# Side-chain edits in a minibinder against a response regulatory domain

The target was a response regulatory domain-containing protein from the Cyanobacteriota/Melainabacteria group.

Target sequence: MAKKILIIEDYPATSKMIADILELEGFEAVIEPDGITGLKKAAEEKPDLILLDIMLPGMDGLEVCTALKTDPRTKTIPIIILSVKASNEEIKAGLDCGAEDYITKPFEPLQLIEAVKKYLI

Starting binder sequence: SDLEEEIERLLEELRRLLRERRRLKAEGDPENEEELRRLEEEIEELIERLMRVIEELRRQQAGGRGYEEVFDYEWRLRWFAAIFIARREERQ

Folding the sequences together gives this model.
Amino acid sequence: MAKKILIIEDYPATSKMIADILELEGFEAVIEPDGITGLKKAAEEKPDLILLDIMLPGMDGLEVCTALKTDPRTKTIPIIILSVKASNEEIKAGLDCGAEDYITKPFEPLQLIEAVKKYLI
Amino acid sequence: SDLEEEIERLLEELRRLLRERRRLKAEGDPENEEELRRLEEEIEELIERLMRVIEELRRQQAGGRGYEEVFDYEWRLRWFAAIFIARREERQ
């Protein structure tokens, strides 16, 4: 069965593009535009990896990452953070929340694919 | 607009062709080699056509509300093209 990737990203052009590329590479992609529904969907779908954009409207994306990593149903799912925030302090904060990797926007499609494959065993 | 509708249709066709290419490669059947080659030529032609239609849209919408959409279309095309080129080159 194809590995399942949950994409938590509110900008439709970005989420669709990421999903299209992942599907072309043989992954199954599920898009959630909202952090709260993303948390619920992660527990329900049990994806093999989560791509999390921490720049979510109306909520703290790092809190979403922390919630995923403290919930027994989802804490083992690897998380890669996607963000325009690129300072060393911002990257460290994301990794301290338990994310496995942090990719700054803009990124290239092969960069994303290689990161996803690195954390899927 | 008519150009935007054409771009969306062509992008969806490009996605379909790229998916078919992946399927044929995964089968690994030597009988598919000529079909794969023709498909790759079709993909190359479609990418070139998309570049021209997106450029025409840019010219028509310079400085207008649609400028952000042109950037998004170019970004989507560039991503599809990068994947296609990288995966074609793996055979070499």

All structures and binding outcomes described here were predicted by computation, and none was measured.

## Valine in place of Leu18, glutamate in place of Arg78

The binder's Leu18 rested against the target's Leu24, and its Arg78 formed a salt bridge with target Glu108. Changing them to valine and glutamate was predicted to impair binding severely. No reliable pose emerged. Repulsion from Glu108 and the shorter reach of valine were both plausible causes.

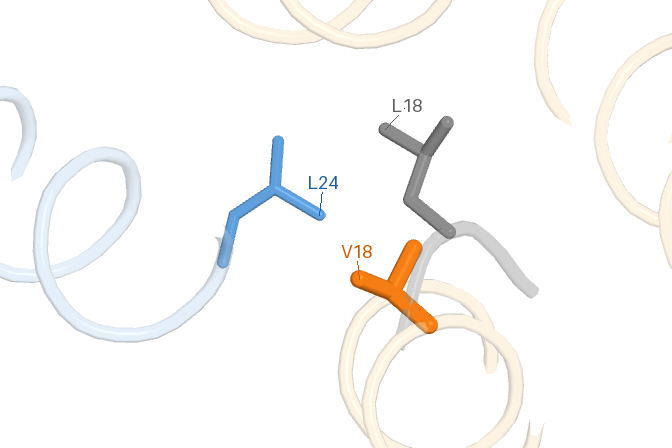
Valine in place of Leu18 near target Leu24, with the old side chain gray, the new one orange and the target's residues blue. Each close-up shows one of several predicted models, with close polar atoms joined by dashes; the description keeps to bonds found in a majority of the models.

## Methionine in place of Phe80

The binder's Phe80 lay across target Asp20, Ile21 and Leu24. With methionine there, the modelled interaction got weaker, and the starting design remained the running best. The mutant could not be placed with confidence; a flexible chain may have covered this surface less well than a flat ring.

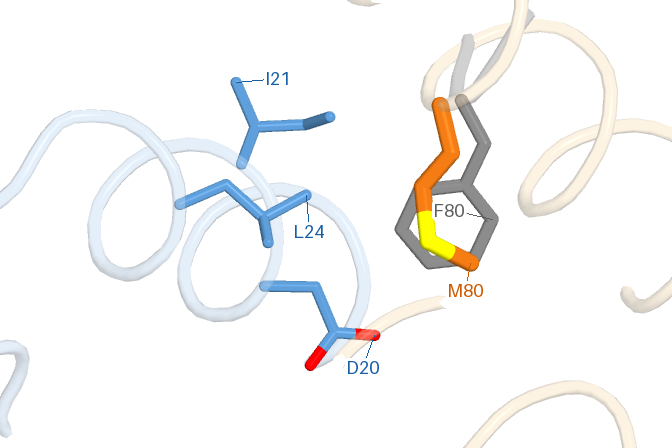
Methionine in place of Phe80, with target Asp20, Ile21 and Leu24.

## Lysine in place of Arg15

Arg15, on the binder's first helix, touched target Asp20 and sat near the like charge of target Lys16. Lysine was predicted to improve binding, and this mutant became the running best. Lys15 kept both neighbours and added salt bridges to target Asp20 and Glu23, which probably accounted for the gain in this setting.

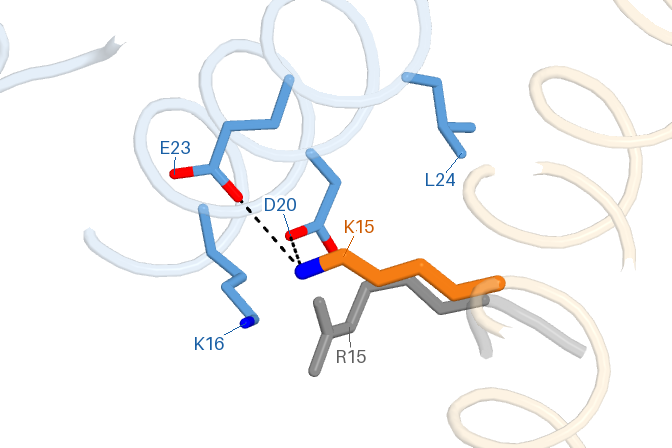
Lysine in place of Arg15, with target Lys16, Asp20, Glu23 and Leu24.

## Tyrosine in place of Arg76

Arg76, on the binder's third helix, leaned on target Met17. Tyrosine made the modelled interaction weaker and was not kept. It touched target Lys16 and Met17 and hydrogen-bonded to the Met17 backbone, but the binder's Lys15 lost its salt bridge to target Glu23. That loss may have outweighed the local gains.

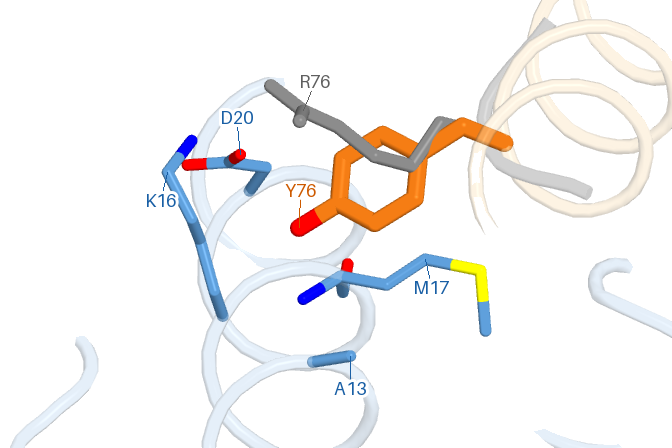
Tyrosine in place of Arg76, with target Ala13, Lys16, Met17 and Asp20.

## Methionine in place of Arg22, threonine in place of Arg76

The binder's Arg22 hydrogen-bonded to the backbone of target Leu24 and Glu25, while its Arg76 met target Met17. Methionine and threonine at these positions were predicted to impair binding greatly. Without a dependable model of the complex, the damage could not be assigned to either edit.

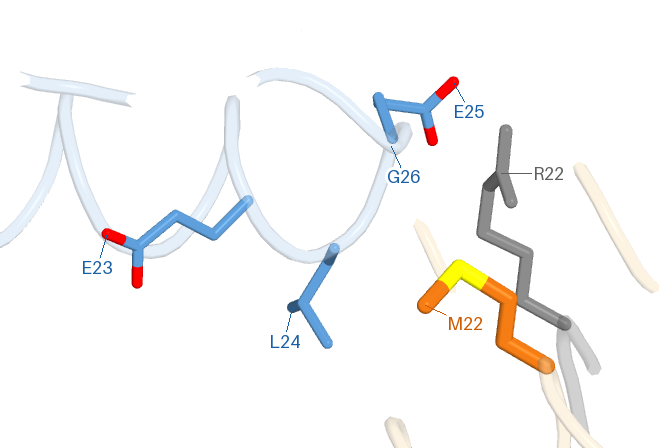
Methionine in place of Arg22, with target Glu23, Leu24, Glu25 and Gly26.

## Valine in place of Lys15, phenylalanine in place of Leu18

In the running best, Lys15 paired with target Asp20 and Glu23, and Leu18 touched target Leu24. The modelled interaction got much weaker with valine and phenylalanine, and the binder's position became uncertain. Valine could form no salt bridges, although the bulkier ring might equally have been responsible.

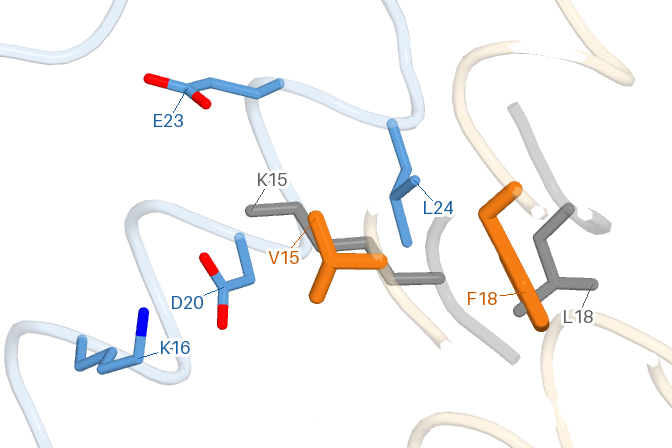
Valine and phenylalanine in place of Lys15 and Leu18, near target Asp20, Glu23 and Leu24.

## Asparagine in place of Trp79

The binder's Trp79 spanned target Met17, Ile21, Phe107 and Pro109. Asparagine left predicted binding about the same, and the running best stood. The smaller residue reached only Ile21 and Pro109, and hydrogen bonds to target Tyr11 and the Leu24 backbone disappeared elsewhere. Although the binder's Arg19 newly touched Leu24, the contacts did not explain this tolerance.

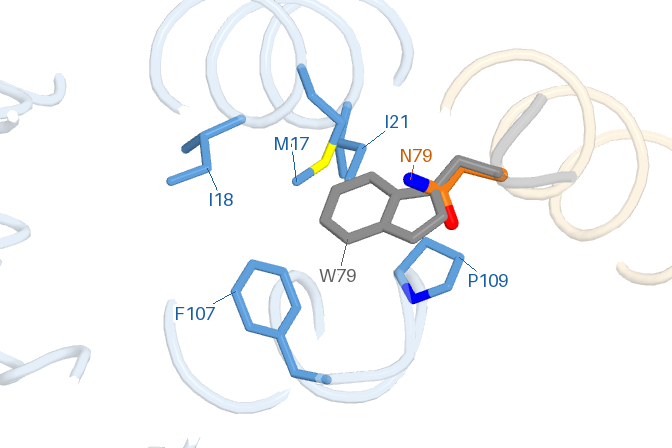
Asparagine in place of Trp79, with target Met17, Ile21, Phe107 and Pro109.

## Phenylalanine in place of Leu18

This mutant changed only the binder's Leu18, the neighbour of target Leu24. Phenylalanine was predicted to impair binding sharply, and no credible pose was found. Since both side chains are hydrophobic, the difficulty probably lay in the ring's size or shape.

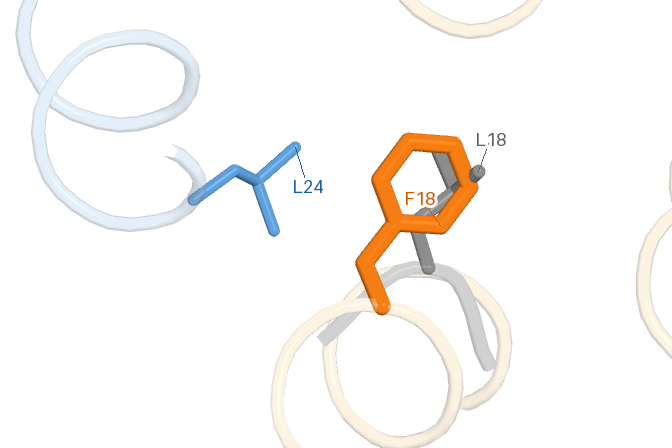
Phenylalanine in place of Leu18, beside target Leu24.

## Alanine in place of Arg22

Alanine removed the binder side chain that bonded to the backbone of target Leu24 and Glu25. The modelled interaction was essentially unchanged, and arginine was retained. Ala22 made no lasting contact with the target, so those bonds seemed dispensable. This cast suspicion on threonine at position 76 in the earlier pair, without clearing methionine.

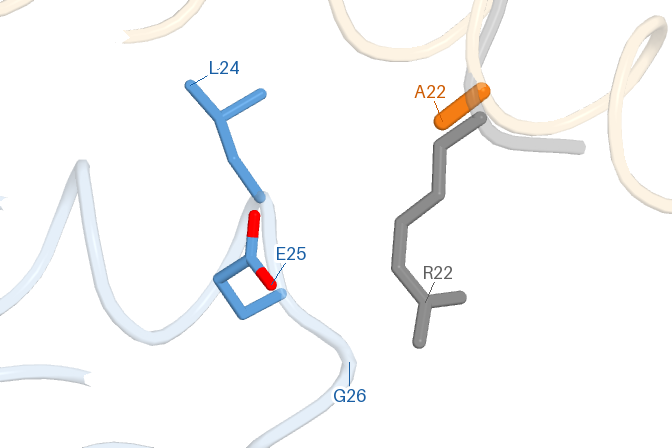
Alanine in place of Arg22, with target Leu24, Glu25 and Gly26.

## Tyrosine in place of Ile83, phenylalanine in place of Ala86

The binder's Ile83 sat among target Ile21, Pro109, Leu110 and Ile113, and its Ala86 touched Leu110. With the two aromatic residues the modelled interaction got stronger, and both were carried forward.

Tyr83 contacted target Ile21, Leu24, Glu25 and Ile113 and hydrogen-bonded to Glu25. Phe86 lay against Leu110, and the binder's Ala82 now met Pro109. A hydroxyl-tipped ring plausibly suited this hydrophobic patch with its acidic rim, but neither edit was tested alone.

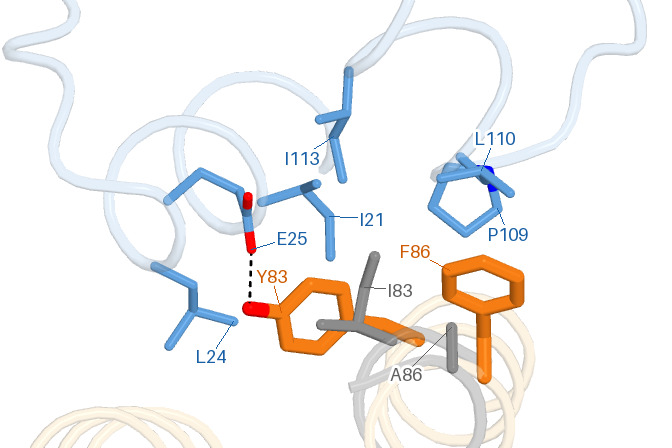
Tyrosine and phenylalanine in place of Ile83 and Ala86, near target Ile21, Glu25, Leu110 and Ile113.

## Isoleucine in place of Glu12, glycine in place of Ala82

The binder's Glu12 formed a salt bridge with target Lys16, close to target Asp20, while its Ala82 touched target Pro109. Together, isoleucine and glycine were predicted to impair binding markedly. Neither held a steady contact, and the binder's Asp72 stopped packing against target Tyr11 and Ala13. The lost charge pair or a helix loosened by glycine could have contributed.

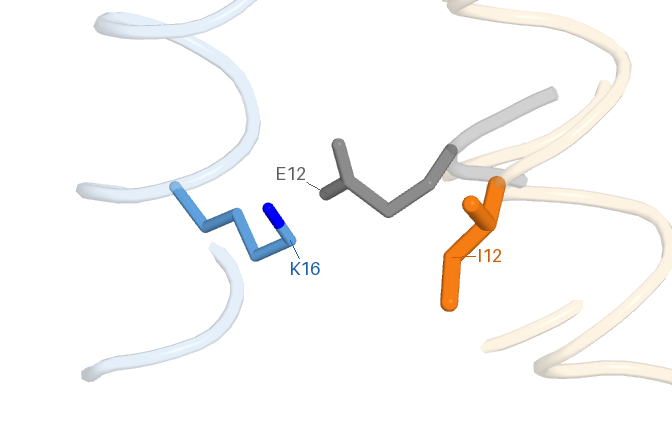
Isoleucine in place of Glu12, beside target Lys16.

## Asparagine in place of Glu12, lysine in place of Tyr83

These edits replaced the binder's Glu12, the partner of target Lys16, and its Tyr83, which lay among target Ile21, Leu24, Glu25 and Ile113. A far weaker modelled interaction resulted, with no trustworthy pose. Asparagine lacked the charge for a salt bridge, and lysine may have brought a charge onto a largely nonpolar surface.

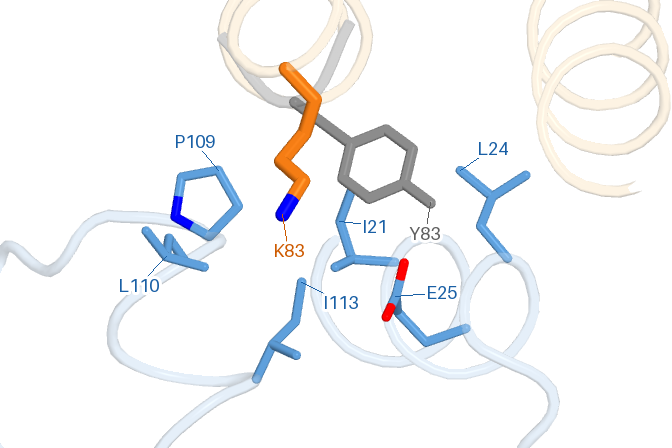
Lysine in place of Tyr83, laid onto the earlier design's pose, near target Ile21, Leu24, Glu25 and Ile113.

## Tyrosine in place of Arg76, alongside Tyr83 and Phe86

The binder's Arg76 still touched target Met17 when tyrosine was tried in the updated running best. The edit was predicted to impair binding heavily. Tyr76 kept the Met17 contact and hydrogen-bonded to target Asp20, but the binder lost its salt bridge to target Glu23 and the packing of Asp72 against target Tyr11. As before, the ring appeared to unsettle contacts elsewhere.

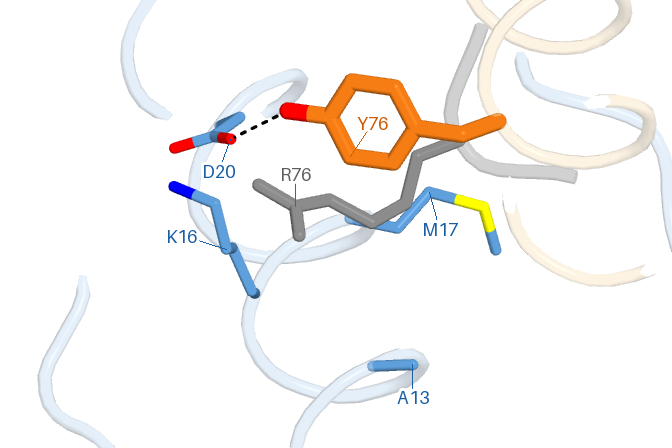
Tyrosine in place of Arg76, among target Ala13, Lys16, Met17 and Asp20.

## Arginine in place of Lys15, asparagine in place of Asp72

The binder's Lys15 bridged target Asp20 and Glu23 and by now touched target Leu24. Its Asp72 hydrogen-bonded to target Tyr11 and packed against Tyr11 and Ala13. With arginine and asparagine, the modelled interaction got much weaker. The salt bridges and hydrogen bond survived, so the cost may have come from lost packing, at Leu24 for Arg15 and at Tyr11 and Ala13 for Asn72.

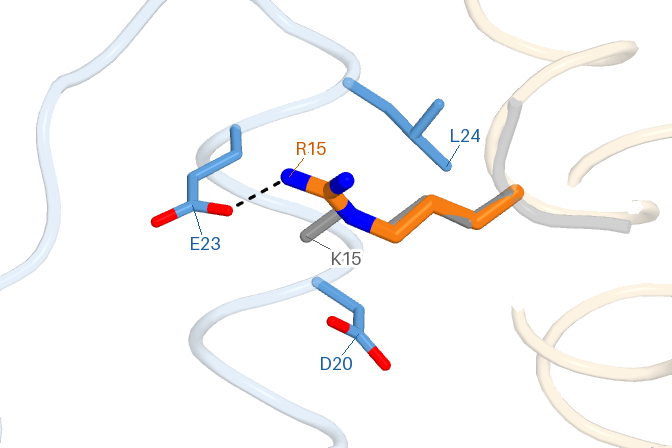
Arginine in place of Lys15, with target Asp20, Glu23 and Leu24.

## Aspartate in place of Tyr83, glycine in place of Phe86

The binder's Tyr83 and Phe86 covered the target surface from Leu24 and Glu25 across to Leu110. Exchanging them for aspartate and glycine was predicted to impair binding severely. No convincing complex formed, probably because much hydrophobic contact was gone and aspartate would have faced the like charge of Glu25.

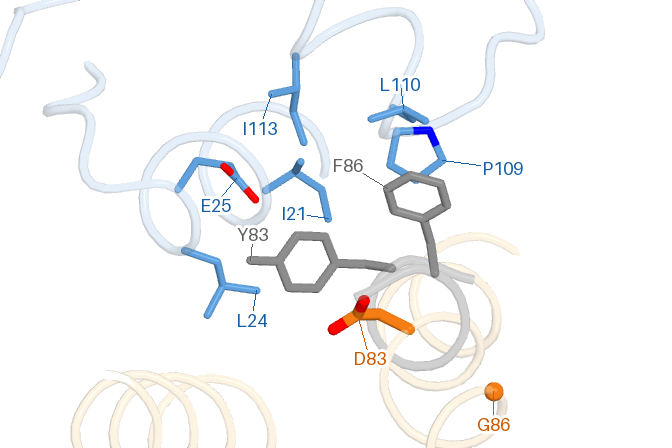
Aspartate and glycine in place of Tyr83 and Phe86, near target Leu24, Glu25, Leu110 and Ile113.

## Threonine in place of Glu12, phenylalanine in place of Leu18

Before these edits, the binder's Glu12 paired with target Lys16 and its Leu18 met target Leu24. The mutant's modelled interaction was far weaker. Thr12 had no stable partner, Phe18 still touched Leu24, and the salt bridge to target Glu23 and packing against target Tyr11 were lost. Given its earlier effect alone, phenylalanine might have been sufficient cause.

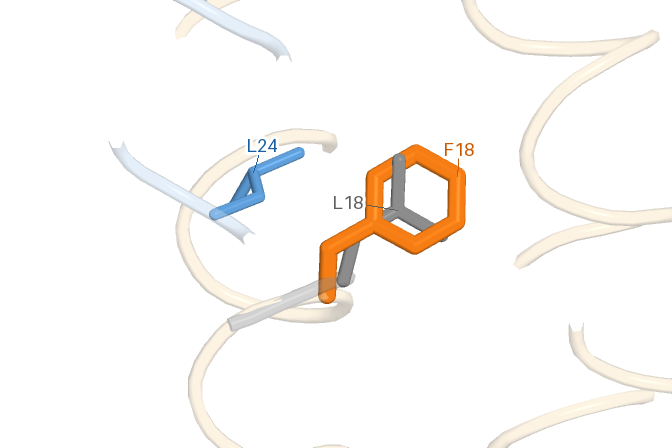
Phenylalanine in place of Leu18, with target Leu24.

## Phenylalanine in place of Asp72, leucine in place of Tyr83

The binder's Asp72 and Tyr83 hydrogen-bonded to target Tyr11 and Glu25, respectively. Two nonpolar replacements were predicted to impair binding greatly. Phe72 still packed against target Tyr11 and Ala13, Leu83 reached only target Ile21, and the binder's Ala82 left target Pro109. The missing hydrogen bonds and reduced coverage offered a likely explanation.

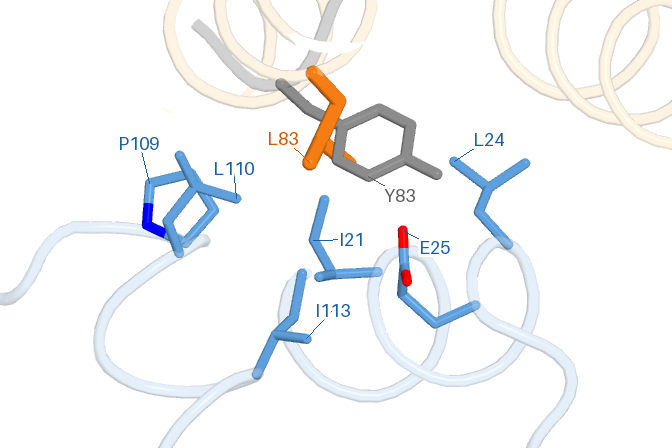
Leucine in place of Tyr83, near target Ile21, Leu24, Glu25 and Ile113.

## Glutamate in place of Trp75

The binder's Trp75 rested on target Thr14 and Met17. With glutamate there, the modelled interaction got stronger, giving a new running best. Glu75 only grazed Met17, but the binder's Arg78 regained its salt bridge to target Glu108, while its Trp79 ceased to touch that residue. Removing the bulky ring may have made room for the charge pair.

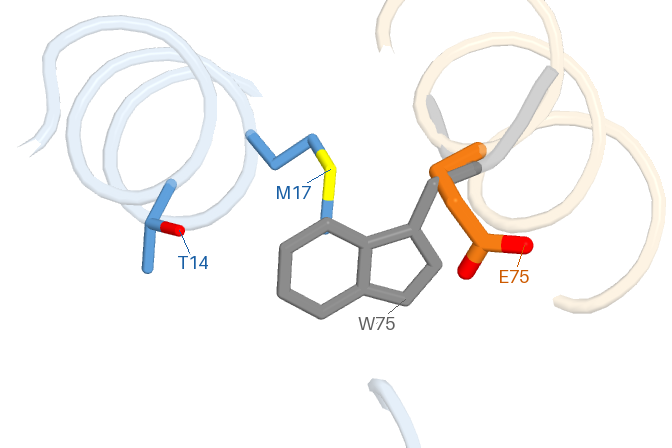
Glutamate in place of Trp75, with target Thr14 and Met17.

## The final design

The overall best carried lysine in place of Arg15, glutamate in place of Trp75, tyrosine in place of Ile83 and phenylalanine in place of Ala86. It was predicted to bind far better than the starting design, through a confidently modelled interface.

Final binder sequence: SDLEEEIERLLEELKRLLRERRRLKAEGDPENEEELRRLEEEIEELIERLMRVIEELRRQQAGGRGYEEVFDYEERLRWFAAYFIFRREERQ

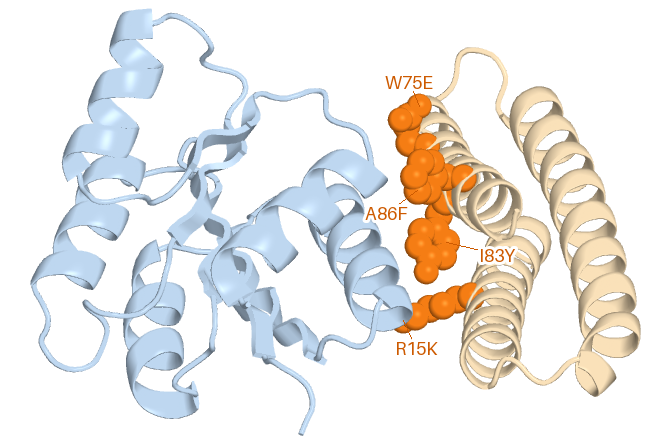
The final complex, with the target pale blue, the binder pale orange and the side chains that differ from the start as orange spheres.

## What the predictions favored

On the binder's first helix, the predictions favored complementary charges: Glu12 opposite target Lys16, and Lys15 opposite target Asp20 and Glu23. Leucine suited position 18, against target Leu24.

On the third helix, they favored aromatic residues at positions 80, 83 and 86, over target Ile21, Leu24, Leu110 and Ile113, with Tyr83 also bonding to target Glu25. Around these, binder Asp72 met target Tyr11, Arg76 met target Met17, and Arg78 paired with target Glu108, with glutamate preferred to tryptophan at position 75. Positions 12, 72, 78, 83 and 86 were edited only in pairs, so their individual importance remained uncertain.

The clearest edits to avoid were phenylalanine at 18, tyrosine at 76 and, less severely, methionine at 80. Every mutant that removed Tyr83 also fared badly. Visible contact alone was a poor guide, since the binder's Arg22 and Trp79 could each be shortened with little change in predicted binding.